The target is a single Cache domain-containing protein from Pseudomonadota.

Target sequence: MLKKAVVAVKADETKALAMFNRGDGAFRDRDLYVFCASASDGSLTAHPTMKGEHLQDIKGKKGFPLGQEIMHEATEGTIRKVTYWWPRPGTDTPKEKTSFFTKVGNQICGVGYYKR

Starting minibinder: MSQAEFTARFVKEMAKMMPPEEGLEMFEEITEALRENYEDSEEDMKILNSIYEEYMKYLESQQ

Modelled complex:
């Protein structure tokens, strides 16, 4: 069976990244989004507010090396997860967030959610 | 394809790459959050519910 979204990232990264970066208002203003970063240099290629930044420079509360963990742990064919403290979009108070991520082609992509 | 649909399908494919118990847990958590985010859109809610049923059928086929 075709893995539509994962296959789309592998087949046409530019188009898939455009879909992840698309803002339809409700999704962009909420705290659920897909992120992607280049597996080779760590640059964020899909993110609502941090596109162009590098994973290696991204840290959670108290300097937790969030981006380095994601960069190191991302593995094709396997889903990894990391739990960390991060502000919801439009806020400055960190909340506990869990992100699931994998490596797809030249991209590290994932999605995170805040525990309810 | 809407962003809600594309995201839900991406998460479904991630869940299929995981052991069934872990994949179901992640998929349910994220799908519930998606439904809350798109609750005012009948079109998106219909699509999200359809993708949820696709995943449940997939799990049944895995026994």
């Amino acid at each position: 069976m075709l893995k539509k979204a994962v296959v789309a990232v592998k087949a046409d990264e530019t188009k898939a990244l455009a879909m992840f970066n698309r803002g339809d208002g409700a999704f962009r203003d909420r705290d659920l989004y897909v992120f992607c970063a280049s597996a080779s240099d760590g640059s964020l290629t899909a993110h609502p507010t941090m596109k162009g930044e590098h994973l290696q420079d991204i840290k959670g509360k108290k300097g937790f090396p969030l981006g380095q963990e994601i960069m190191h742990e991302a593995t094709e064919g396997t889903i990894r997860k990391v739990t960390y403290w991060w502000p919801r979009p439009g806020t400055d108070t960190p909340k506990e967030k869990t992100s699931f991520f994998t490596k797809v082609g030249n991209q590290i992509c994932g999605v995170g959610y805040y525990k309810r | 394809m809407s962003q809600a649909e594309f995201t839900a399908r991406f998460v479904k494919e991630m869940a299929k790459m995981m052991p069934p118990e872990e994949g179901l847990e992640m998929f349910e958590e994220i799908t519930e959050a998606l439904r809350e985010n798109y609750e005012d859109s009948e079109e998106d809610m219909k699509i999200l519910n359809s993708i949820y049923e696709e995943y449940m059928k997939y799990l049944e086929s895995q026994q």

All structures and outcomes here are computed predictions, not measurements.

## Round 1

What do Q3D + M14A, both in the binder's first helix, do to the starting design?

Result: Predicted binding is far weaker. Binder Q3 hydrogen-bonds to the backbone of target F20 and R22, while binder M14 lies against target I79, F100 and F101. The variant cannot be placed reliably. Aspartate lacks glutamine's hydrogen-bond donor and alanine lacks methionine's reach, so either could be responsible.

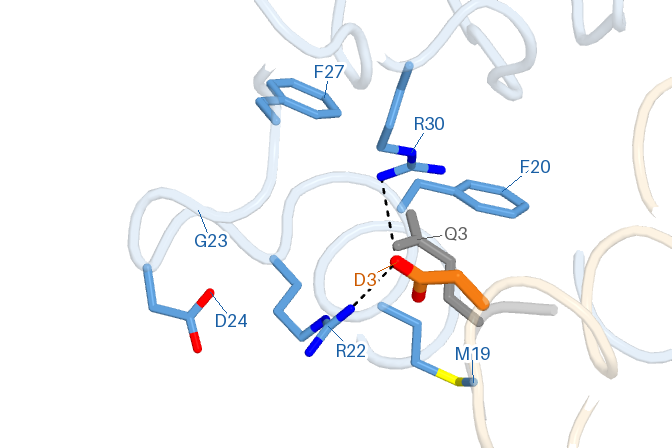
Q3D near target F20, R22, D24 and F27, with the old side chain gray, the new one orange and target residues blue. Dashes in these pictures mark polar contacts in a single prediction; the text follows the consensus of the predictions, so the two can differ.

## Round 2

How about F6N + E32D, one in each helix?

Result: The variant underperforms in silico. Binder F6 covers target A8, A16, M19 and F20, whereas asparagine reaches only M19. A polar amide probably suits this nonpolar patch poorly, though E32D, with no lasting contact before or after, may contribute.

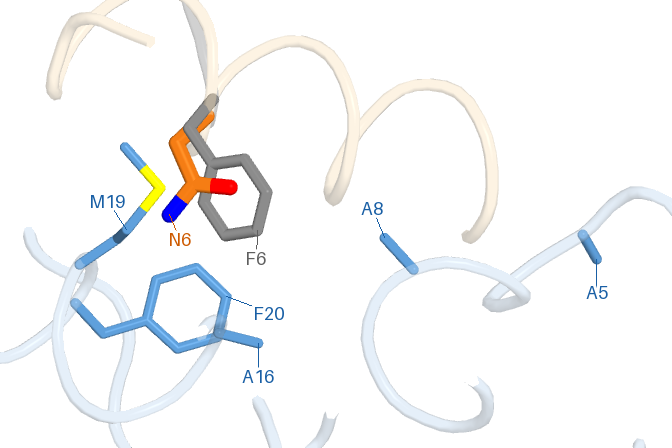
F6N beside target A8, A16, M19 and F20.

## Round 3

Does a nonpolar replacement fare differently, in F6M + E36Q?

Result: Predicted affinity decreases. Methionine keeps target A16, M19 and F20 but loses A8, and binder position 36 gives up a faint contact with target R30. Neither small loss clearly explains the outcome.

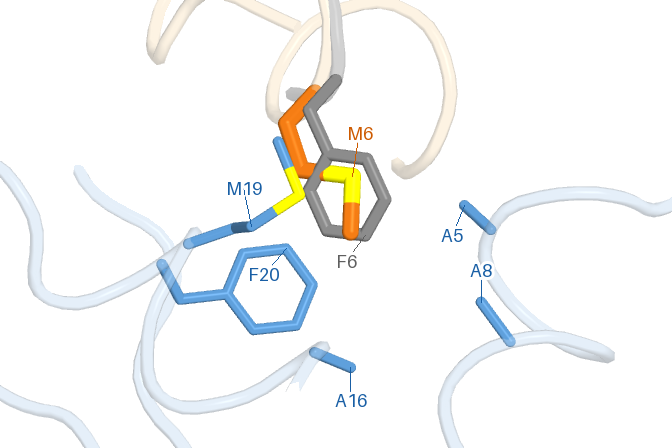
F6M beside target A8, A16, M19 and F20.

## Round 4

What happens with T7I + K16L + E36Y, spread over both helices?

Result: This design outperforms the start in silico and becomes the incumbent, carrying all three edits forward. Binder position 7 moves from target F27 to V34, a natural partner for isoleucine, while binder L16 makes no stable contact. Binder Y36 rests against target R28, whose backbone now hydrogen-bonds to that of binder N37. Either new arrangement could explain the gain.

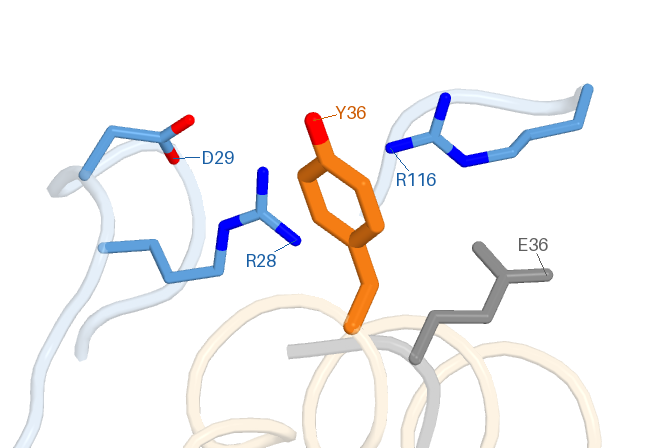
E36Y with target R28, D29 and R116.

## Round 5

Where do F6R + E29M + N37Y take the new incumbent?

Result: The variant is predicted to bind far worse, and its placement is uncertain. Arginine would bring charge to the nonpolar patch around target M19 and F20. In the second helix, tyrosine may disrupt binder N37's hydrogen bonds to target R28 and D31, while E29M alters a neighbor of target Y113.

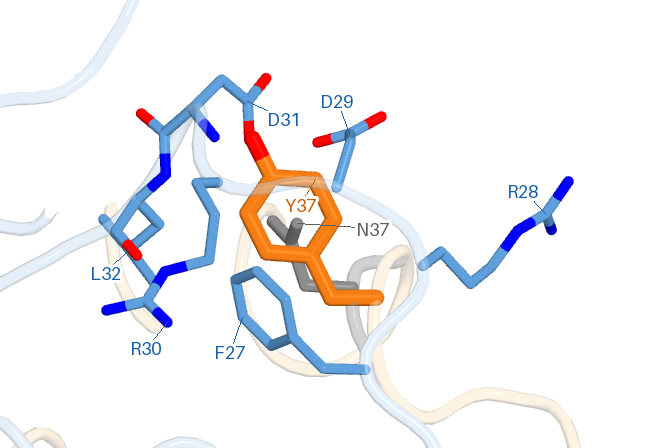
N37Y, laid onto the earlier design's pose, near target F27, R28 and D31.

## Round 6

What follows from F10L + I30T + A33T, midway along the helices?

Result: Predicted affinity decreases sharply. Binder F10 spans target A5, V6, F20, V34 and C109; leucine retains only F20 and V34. Threonine at binder position 30 loses target V111, while that at 33 adds target D31. Thinner hydrophobic packing is a plausible cause.

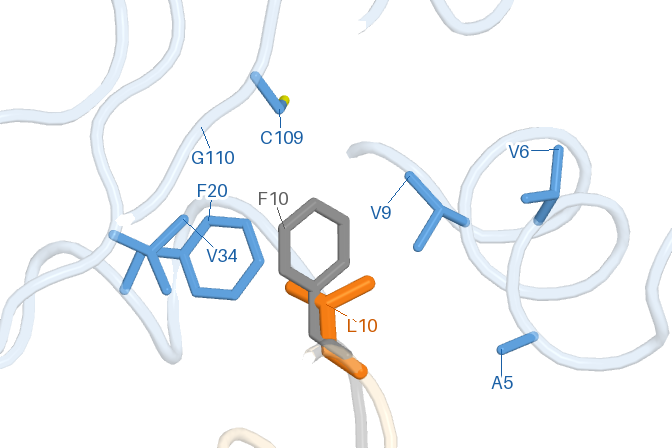
F10L among target A5, V6, F20, V34 and C109.

## Round 7

Suppose two first-helix rings are replaced together, with F6I + F10M?

Result: Predicted binding is weaker. Isoleucine holds only target M19 and F20. Methionine meets target V34, C109 and G110 but lets go of A5, V6 and F20. A flexible chain may fill this site less well than a broad ring, though the edits are not separated.

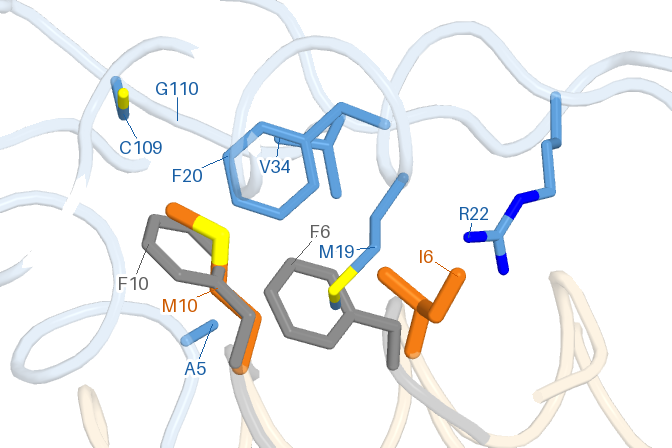
F10M and F6I with target M19, F20, V34, C109 and G110.

## Round 8

How does the incumbent respond to F6M + E13L + N37L?

Result: The variant underperforms in silico. The binder shifts, and its Q3 loses hydrogen bonds to target F20 and R22. Binder M6 covers less than the ring, position 13 leaves target V6, and L37 cannot make asparagine's side-chain hydrogen bond to target D31. Lost polar anchoring may matter.

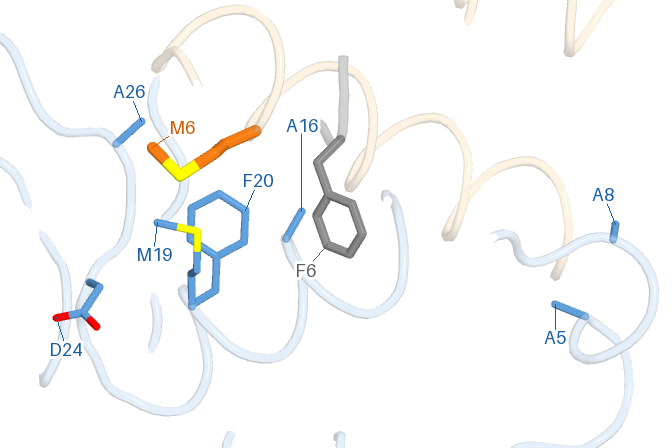
F6M near target A5, A8, A16, M19 and F20.

## Round 9

What about F6L + L34Y + S41R, the last in a loop?

Result: Predicted binding is much weaker. The binder docks differently, with its L6 on target F27. Binder Y34 hydrogen-bonds to target D29, and binder R41 forms a salt bridge with that same aspartate. These attractive pairings apparently do not compensate for leaving the earlier arrangement.

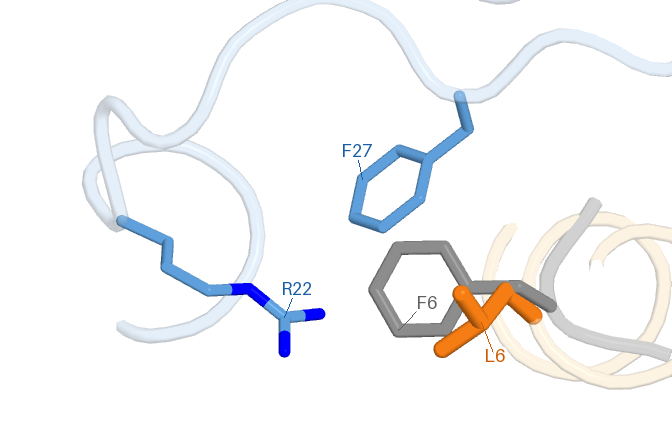
F6L near target R22 and F27, with the old binder laid onto the new pose.

## Round 10

Do F10M + M26I + T31Y help or hurt?

Result: The design underperforms heavily in silico and finds no dependable pose. The edits remove binder F10's ring from target F20, V34 and C109 and shorten binder M26, which touches target F100. Binder T31 has no regular partner, so the two packing changes are the likelier causes.

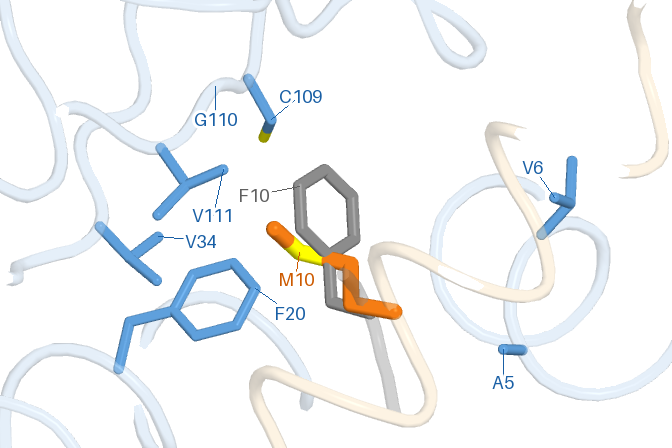
F10M amid target A5, V6, F20, V34 and C109.

## Round 11

What if the second helix takes E25W + N37M + Y38L?

Result: Predicted affinity decreases. Tryptophan gains target F100 and Y113, and leucine keeps target F27. Methionine lies against target F27, R30 and L32, but the hydrogen bonds to R28 and D31 disappear. Extra nonpolar contact may be a poor exchange for those bonds.

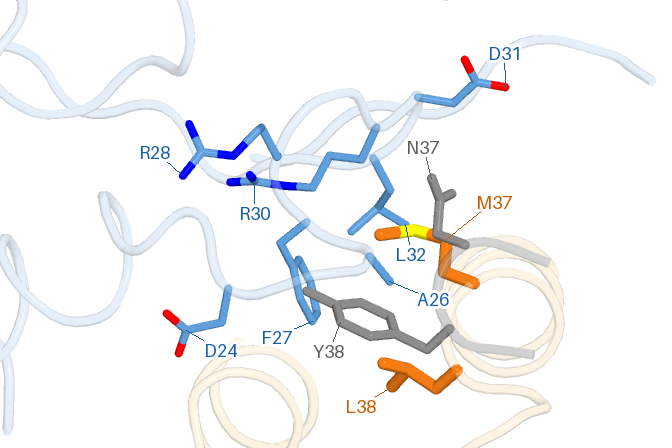
N37M and Y38L near target F27, R28, R30, D31 and L32.

## Round 12

And Y38F + E39L + D40N, where that helix runs into a loop?

Result: The variant is predicted to bind worse. Binder position 38 slips off target F27, and E39L removes a salt bridge to target R28. With binder D40 also neutralized, reduced attraction to that arginine is a reasonable explanation.

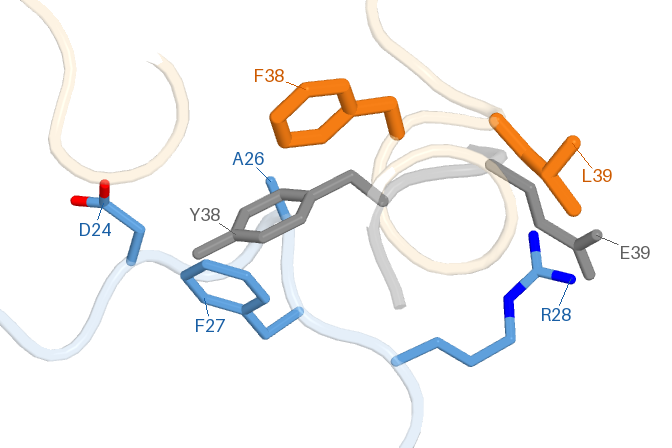
Y38F and E39L beside target A26, F27 and R28.

## Round 13

What comes of M14Q + Y38L + E39T?

Result: Predicted affinity decreases steeply, and no trustworthy pose emerges. Glutamine would put a polar amide against target I79, F100 and F101, where methionine's greasy chain seems better suited. Losing the ring beside target F27 and the salt bridge to target R28 could also contribute.

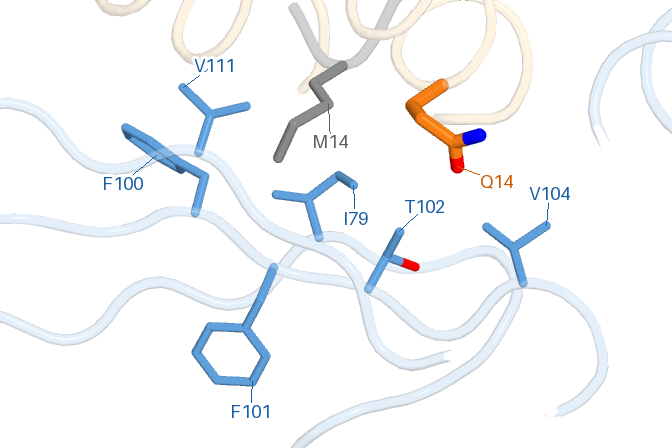
M14Q with target I79, F100, F101 and V111.

## Round 14

How do F6V + K12L + E13G play out in the first helix?

Result: Predicted binding is stronger, and all three edits enter the incumbent. Valine touches only target M19 and F20, leucine has no persistent partner, and glycine just grazes target V6. Elsewhere, binder I7 trades target V34 for L32 and Y33, and binder F10 gains target V111. This repacking may help, but no single edit can be credited. The ring at position 6 is evidently dispensable here.

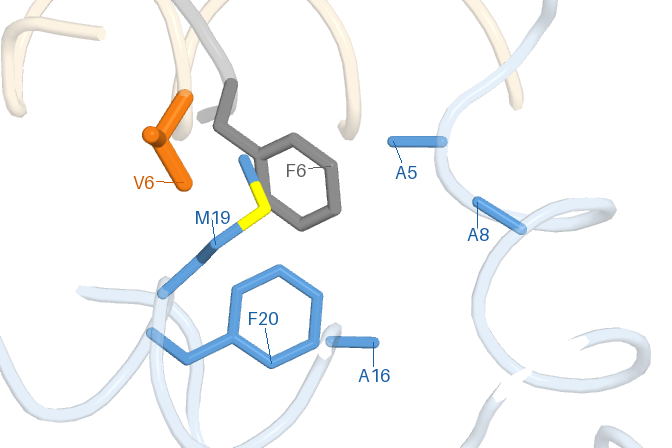
F6V beside target A5, A8, A16, M19 and F20.

## Round 15

What if the second helix gains one tyrosine and loses another, through T31Y + Y36G?

Result: Predicted affinity increases, making this the incumbent. By now binder Y36 only brushes target R28, and neither new residue holds a contact. Binder Q3 regains its hydrogen bond to the backbone of target R22, but contacts at the edited positions do not explain the gain.

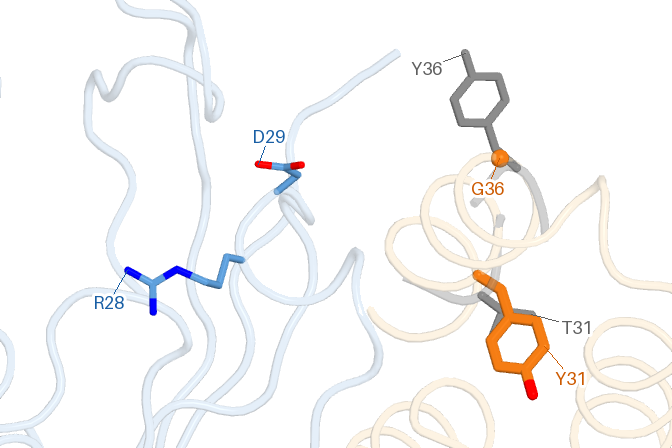
Y36G and T31Y with target R28 and D29.

## Round 16

What do I7L + Y38R, one in each helix, bring?

Result: The variant is predicted to bind far worse. Leucine meets target F27 and V34 in place of L32 and Y33, and binder position 38 loses target R30. Altered branching may redirect the packing, and the new arginine may be repelled by R30.

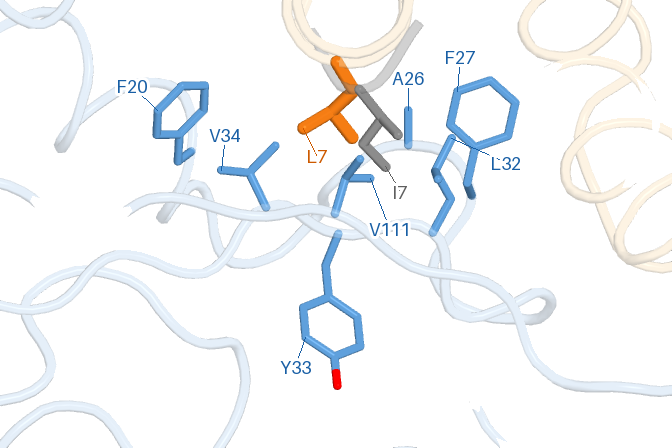
I7L among target F27, L32, Y33 and V34.

## What the target wants

The best design comes from round 15 and far outperforms the start in silico. It carries F6V + T7I + K12L + E13G + K16L + T31Y + E36G.

Final sequence: MSQAEVIARFVLGMALMMPPEEGLEMFEEIYEALRGNYEDSEEDMKILNSIYEEYMKYLESQQ

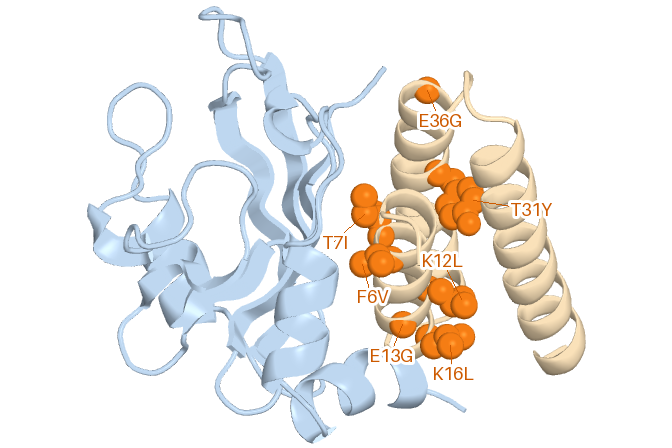
The final complex, target pale blue and binder pale orange, with side chains that differ from the start as orange spheres.

The predictions favor a hydrophobic face on the binder's first helix: isoleucine at 7 against target L32 and Y33, phenylalanine at 10 against target F20, V34, C109 and V111, and methionine at 14 against target I79 and F100. Valine can suffice at 6, although other nonpolar replacements there appear in losing combinations. Binder M17, M18, M26 and I30 extend this surface across target I79, F100, V111 and Y113.

At the edges, the predictions favor hydrogen-bonding amides: binder Q3 for the target backbone around R22, and binder N37 for target D31. They also support keeping binder Y38 and an acid at 39.

They disfavor designs with polar or charged residues in the hydrophobic face, smaller side chains at 10 or 14, or leucine at 7 together with arginine at 38. Because every round combines edits, each of these preferences remains an inference.